A leucine that followed two glutamates along a strand stood out in this largely acidic site, on a pyridoxamine 5'-phosphate oxidase family protein from Halobacteria. The binder was a nanobody of 126 residues.

Target sequence: MVAVEMAADEIDAFLRGAGAGTLSLADGGESYAIPESFGYDGEHLYFQLVRDEDSRKMQFLDGTGTATFTVWTEAPAESVVARGTLEPVPDADVVTASNAIAENATVPTLNVVPDSTVDKLGMEYYRLVPEELTGRKFGANPESLAD

Starting nanobody: QVQLQESGGGLVMTGGSLRLSCAVSGRTSQIWNMAWFRQAPGKEREFVSGMRVVGGKTYSADSVKDRFTISRDKTKNTVYLQMNSLKPEDTAVYYCAARELASVRGITEPEKYQYWGQGTQVTVSS

All structures and effects on binding described here came from calculation, and none was measured. Numbering ran sequentially along each chain, without an antibody scheme.

In the starting model, the binder's CDR1 loop lay against the target's N-terminal stretch and the helix beginning at Ala8, and also reached the leucine, Leu133. CDR2 met that helix and the target loop carrying Gly42 and Glu43, while CDR3 ran along the strand from Val129 to Leu133. Each step applied one or two swaps to the template, the best design up to that point.

## Step 1: W32F+E100T

This pair gave a predicted loss. The binder's Trp32, in CDR1, had rested against target Ala8, Ile11 and Leu133, whereas its Glu100, in CDR3, had no lasting contact. The variant could not be placed reliably on the target, so its contacts were unknown, and the two swaps could not yet be told apart.

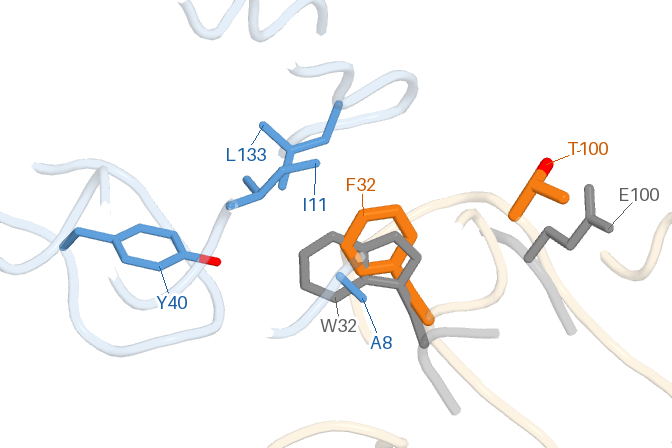
W32F+E100T near target Ala8, Ile11 and Leu133, with old side chains in gray, new ones in orange and target residues in blue. Each close-up shows one of several predicted models, with close polar atoms joined by dashes; some don't hold up in repeat predictions, and the text doesn't count them.

## Step 2: W32F

On its own, W32F was computed to be unfavorable, again without a dependable model of the complex. Tryptophan had bridged nonpolar side chains from the target's helix and strand. The single ring of phenylalanine was probably too small to cover both.

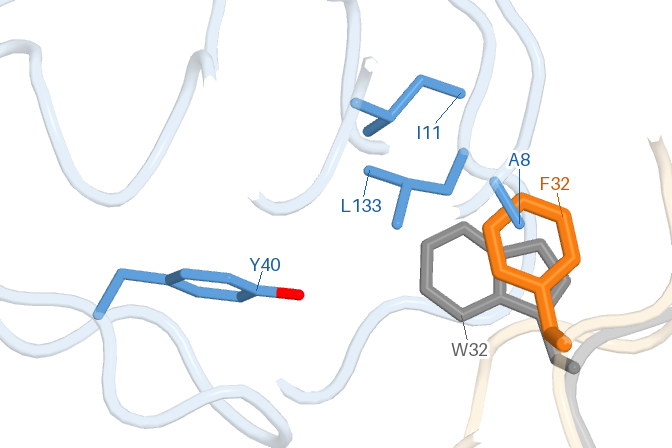
W32F with target Ala8, Ile11, Tyr40 and Leu133.

## Step 3: S29R+W32F

A predicted loss followed. The binder's Ser29, in CDR1, had touched target Ala7 and made a backbone hydrogen bond with Ala8. The variant's placement was uncertain, and since W32F was costly alone, little could be learned about the arginine.

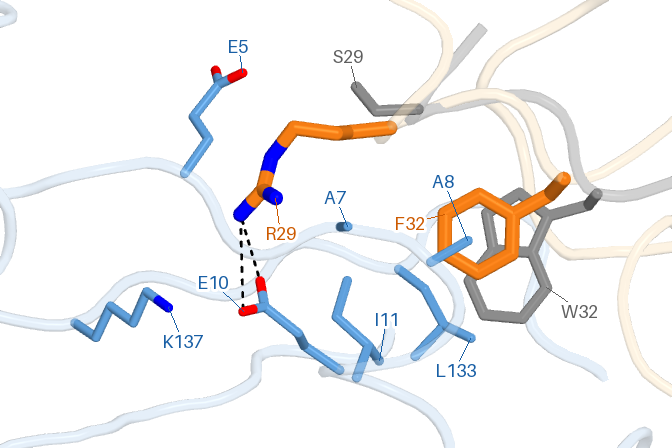
S29R+W32F near target Glu5, Ala8, Glu10, Ile11 and Leu133.

## Step 4: K57Y+Y59K

Exchanging these CDR2 side chains was computed to be unfavorable. Both had engaged target Glu43, Lys57 through packing and a salt bridge and Tyr59 through a hydrogen bond. No reliable pose emerged. Net charge was unchanged, which suggested that the position of the charge or the ring mattered.

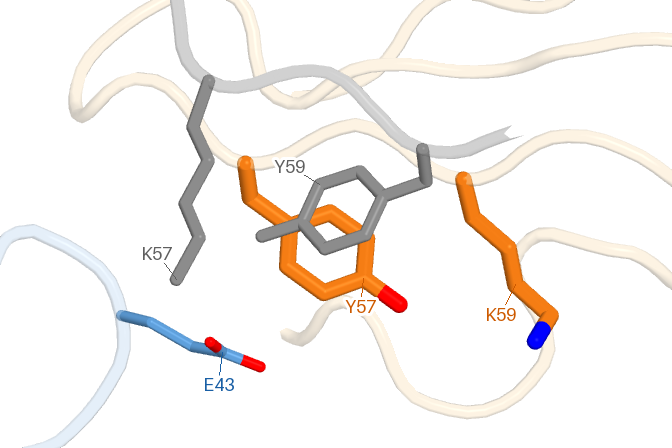
K57Y+Y59K beside target Glu43.

## Step 5: R52L+Y59K

The result was a predicted loss, with no well-defined complex. In CDR2, Arg52 had donated a hydrogen bond to the backbone of target Gly42, which a leucine side chain cannot do. Tyr59, a partner of target Glu43, was replaced too, so either swap could have been responsible.

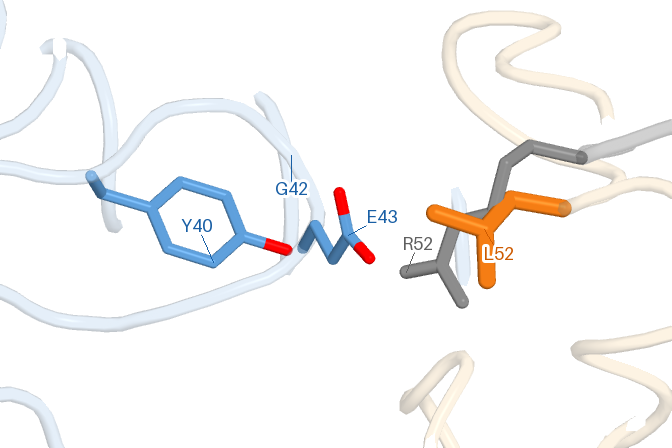
R52L near target Tyr40, Gly42 and Glu43.

## Step 6: R105F

This CDR3 swap was computed to be unfavorable. The binder's Arg105 had formed a salt bridge with target Glu87 and leaned on Val129, though it also sat near the like charge of Arg127. The new pose was uncertain. Phenylalanine removed any repulsion, but a bulky ring without polar groups probably suited these charged surroundings poorly.

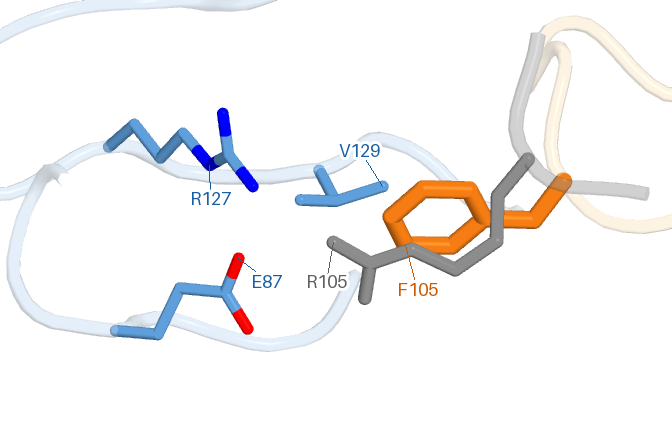
R105F with target Glu87, Arg127 and Val129.

## Step 7: S29R+E100T

Together these swaps produced a predicted gain and became the template. The binder's Arg29 kept serine's contacts with target Ala7 and Ala8, adding a salt bridge to Glu10 and a hydrogen bond to the backbone of Glu5. Thr100, like the glutamate before it, had no persistent partner. Elsewhere, the binder's Ala102 gained a backbone hydrogen bond with target Glu131 and Ser103 settled against that residue, while Tyr59 lost its bond to target Glu43.

Both swaps made the binder more positive, which plausibly suited the acidic surface. Arginine had the visible new contacts, but neither swap was tested alone.

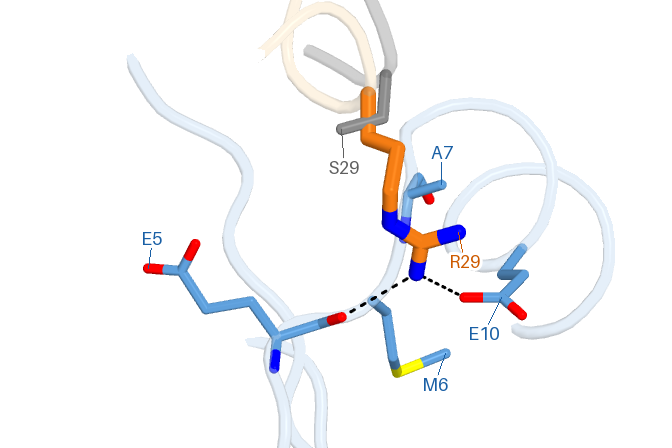
S29R with target Glu5, Met6, Ala7 and Glu10.

## Step 8: Q30N+W32F

A large predicted loss resulted. The binder's Gln30, in CDR1, had hydrogen-bonded to the backbone of target Met6, and the shorter asparagine might not have reached it. With no trustworthy pose, and with Trp32 also gone, its share of the loss was unknown.

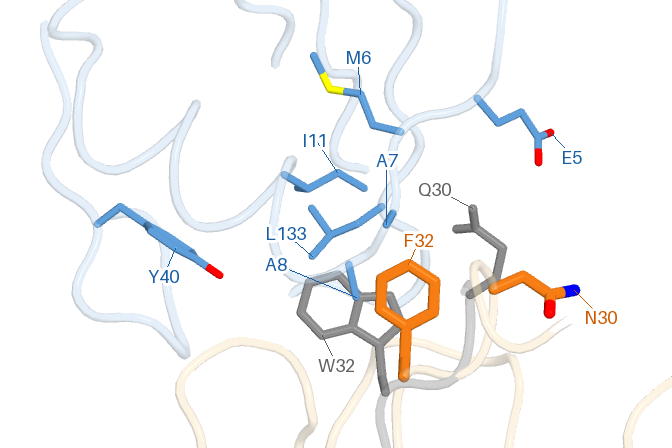
Q30N+W32F near target Met6, Ala8, Ile11 and Leu133.

## Step 9: W32Y

Tyrosine here was computed to be strongly unfavorable, and the binder had no clear placement. Like phenylalanine, it offered one ring where tryptophan had laid two against target Ala8, Ile11 and Leu133. Its hydroxyl evidently did not compensate, pointing again to the size and shape of the indole.

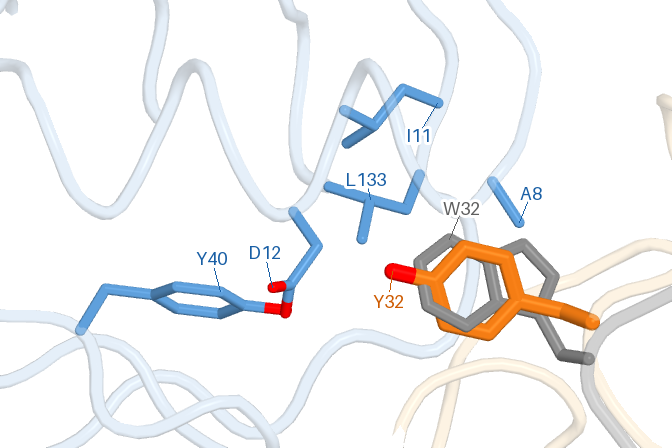
W32Y with target Ala8, Ile11, Asp12, Tyr40 and Leu133.

## Step 10: R29F+R105Y

Replacing both arginines brought a large predicted loss. The binder gave up the charges that had paired with target Glu10 and Glu87, and the complex could not be modelled with confidence. Aromatic rings were probably poor substitutes beside these carboxylates, although the cost could not be divided between them.

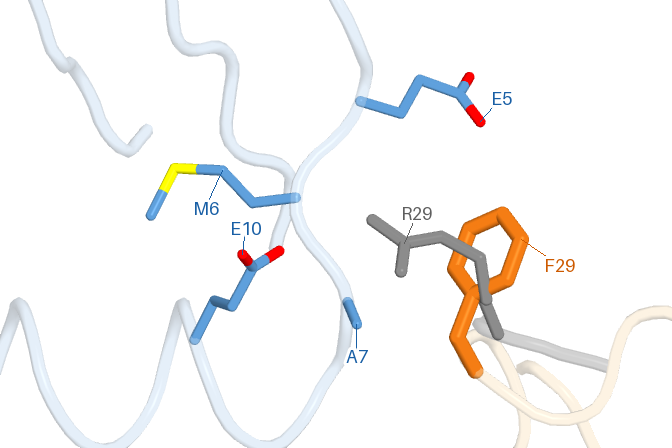
R29F near target Glu5, Met6, Ala7 and Glu10.

## Step 11: L101A+R105F

These CDR3 swaps were computed to be highly unfavorable. The binder's Leu101 had lain against target Glu131, and alanine offered much less surface. R105F, already costly alone, again removed the partner of target Glu87. No credible pose was available to show what trimming the leucine did.

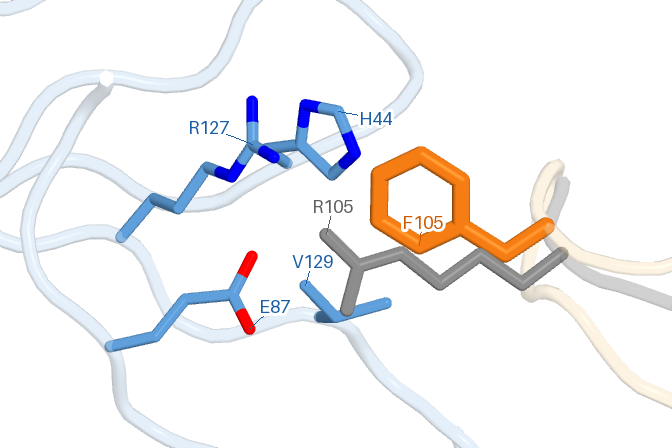
R105F with target His44, Glu87, Arg127 and Val129.

## Step 12: A102S

This small CDR3 change gave a predicted loss. The binder's Ala102 had touched target Leu133 and shared a backbone hydrogen bond with Glu131. Serine could in principle have kept both, so the old contacts did not explain the result, and the new ones could not be established.

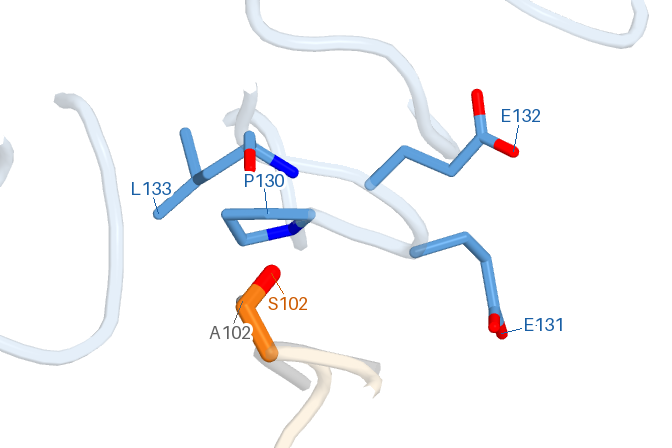
A102S beside the target strand from Pro130 to Leu133.

## Step 13: K57L+R105Y

The predicted loss from this pair was large, and the binding geometry stayed unresolved. Two salt bridges were given up, from the binder's Lys57 to target Glu43 and from its Arg105 to target Glu87. Lost charge pairing or a poorly fitting ring could each have contributed.

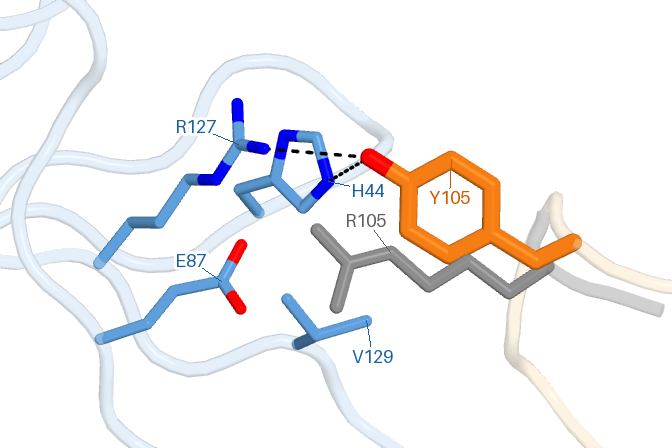
R105Y with target His44, Glu87, Arg127 and Val129.

## Step 14: W32F

Repeated on the template carrying S29R+E100T, this swap was computed to be strongly unfavorable. Once more the binder found no reliable position. The added charge pairing in CDR1 apparently could not replace tryptophan's hold on target Ala8, Ile11 and Leu133.

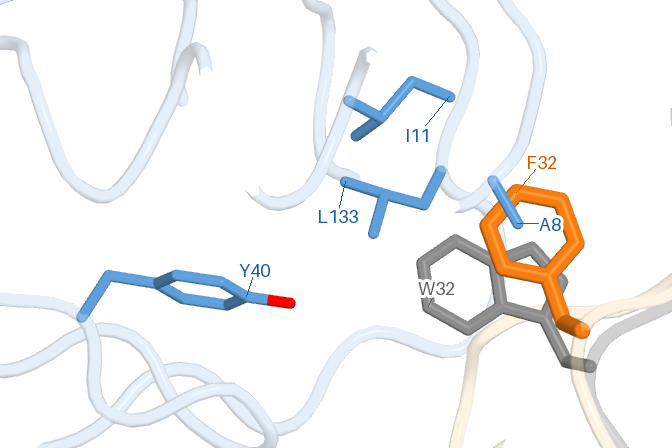
W32F near target Ala8, Ile11, Tyr40 and Leu133.

## Step 15: V54F

A large predicted gain came from this CDR2 swap, which was carried into the template. Valine had rested on target Ala8, Asp9 and Asp12, and phenylalanine kept those contacts while extending to Gly42. The larger side chain probably filled the space between helix and loop more fully.

CDR1 contacts shifted as well. The binder's Arg29 left target Glu5 and Ala7 for Asp9, gaining packing, a salt bridge and a backbone hydrogen bond there, while its Arg27 lost a salt bridge to target Glu5. Some of the benefit may have come from this rearrangement.

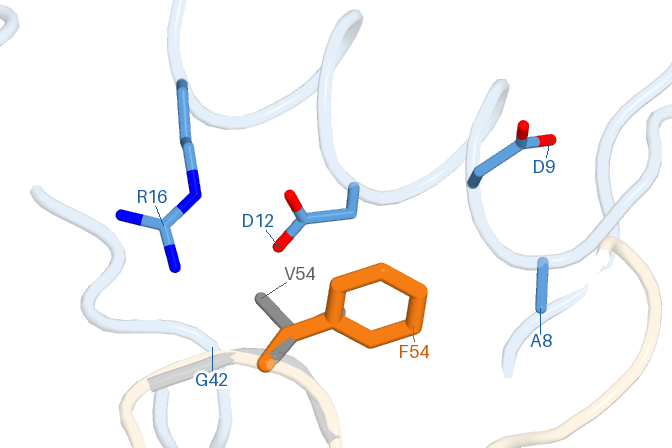
V54F with target Ala8, Asp9, Asp12, Arg16 and Gly42, the old binder laid onto the new pose.

## Step 16: A102S+R105N

This CDR3 pair was computed to be favorable and was kept. The binder's Ser102 retained alanine's contact with target Leu133 and added a hydrogen bond to its backbone. In the template, Arg105 had by then moved to touch target Val129 and Glu131, with a hydrogen bond to Thr85 and a salt bridge to Glu131. Asn105 engaged only Glu131, through packing and a hydrogen bond.

A positive charge at binder position 105 was therefore dispensable in this setting. A102S had been unfavorable alone on an earlier template, so its effect may have depended on Asn105 or Phe54, or the asparagine may have carried the gain.

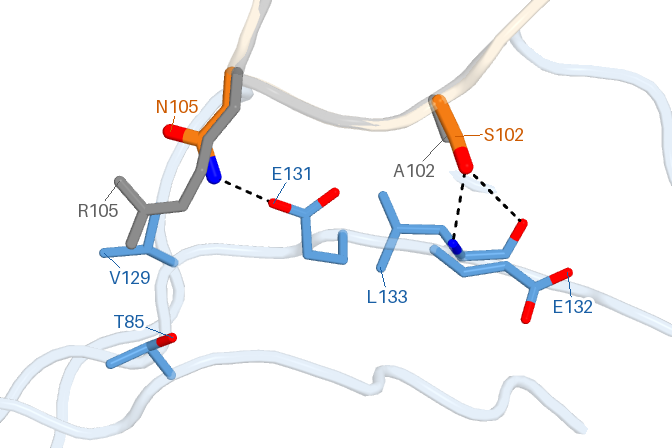
A102S+R105N with target Thr85, Val129, Glu131, Glu132 and Leu133.

## What the predictions favored

The best design overall carried S29R+V54F+E100T+A102S+R105N. It showed a large predicted gain over the start, with a confidently modelled interface.

Final nanobody: QVQLQESGGGLVMTGGSLRLSCAVSGRTRQIWNMAWFRQAPGKEREFVSGMRVFGGKTYSADSVKDRFTISRDKTKNTVYLQMNSLKPEDTAVYYCAARTLSSVNGITEPEKYQYWGQGTQVTVSS

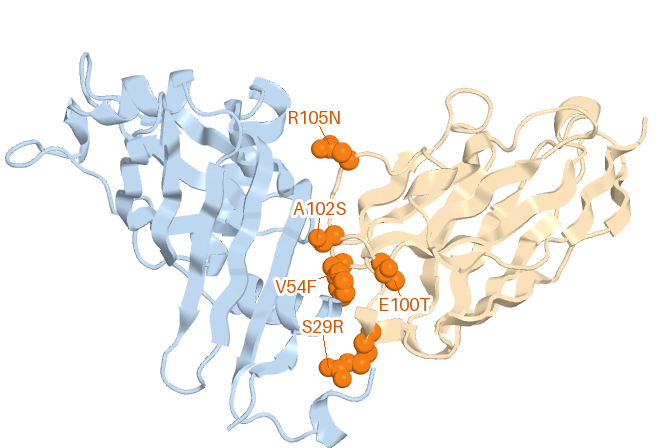
The final complex, with the target in pale blue, the binder in pale orange and side chains that differ from the start as orange spheres.

The predictions favored two large aromatic side chains on the binder: Trp32 across target Ala8, Ile11 and Leu133, and Phe54 against target Ala8, Asp9 and Asp12. These had the clearest support from single swaps. Phe54's contact with target Gly42 was absent from the final model, so its packing on the helix seemed the more durable feature.

Around them, the target appeared to want positive charge and hydrogen-bond donors. The binder's Arg29 paired with target Asp9 and Glu10. Its Arg52 bonded to the backbone of target Gly42, while its Lys57 and Tyr59 met target Glu43, the tyrosine having regained its hydrogen bond. Along the target strand, small polar residues fitted: binder Ser102 at Leu133, and Ser103 and Asn105 at Glu131, with the binder's Val104 packing on target Glu43, Val129 and Pro130.

The predictions argued against a smaller ring at binder position 32 and an aromatic ring at 105. Replacing the binder's Arg29, Gln30, Arg52, Lys57, Tyr59 or Leu101 also accompanied predicted losses, but only in paired swaps, so their individual importance remained uncertain.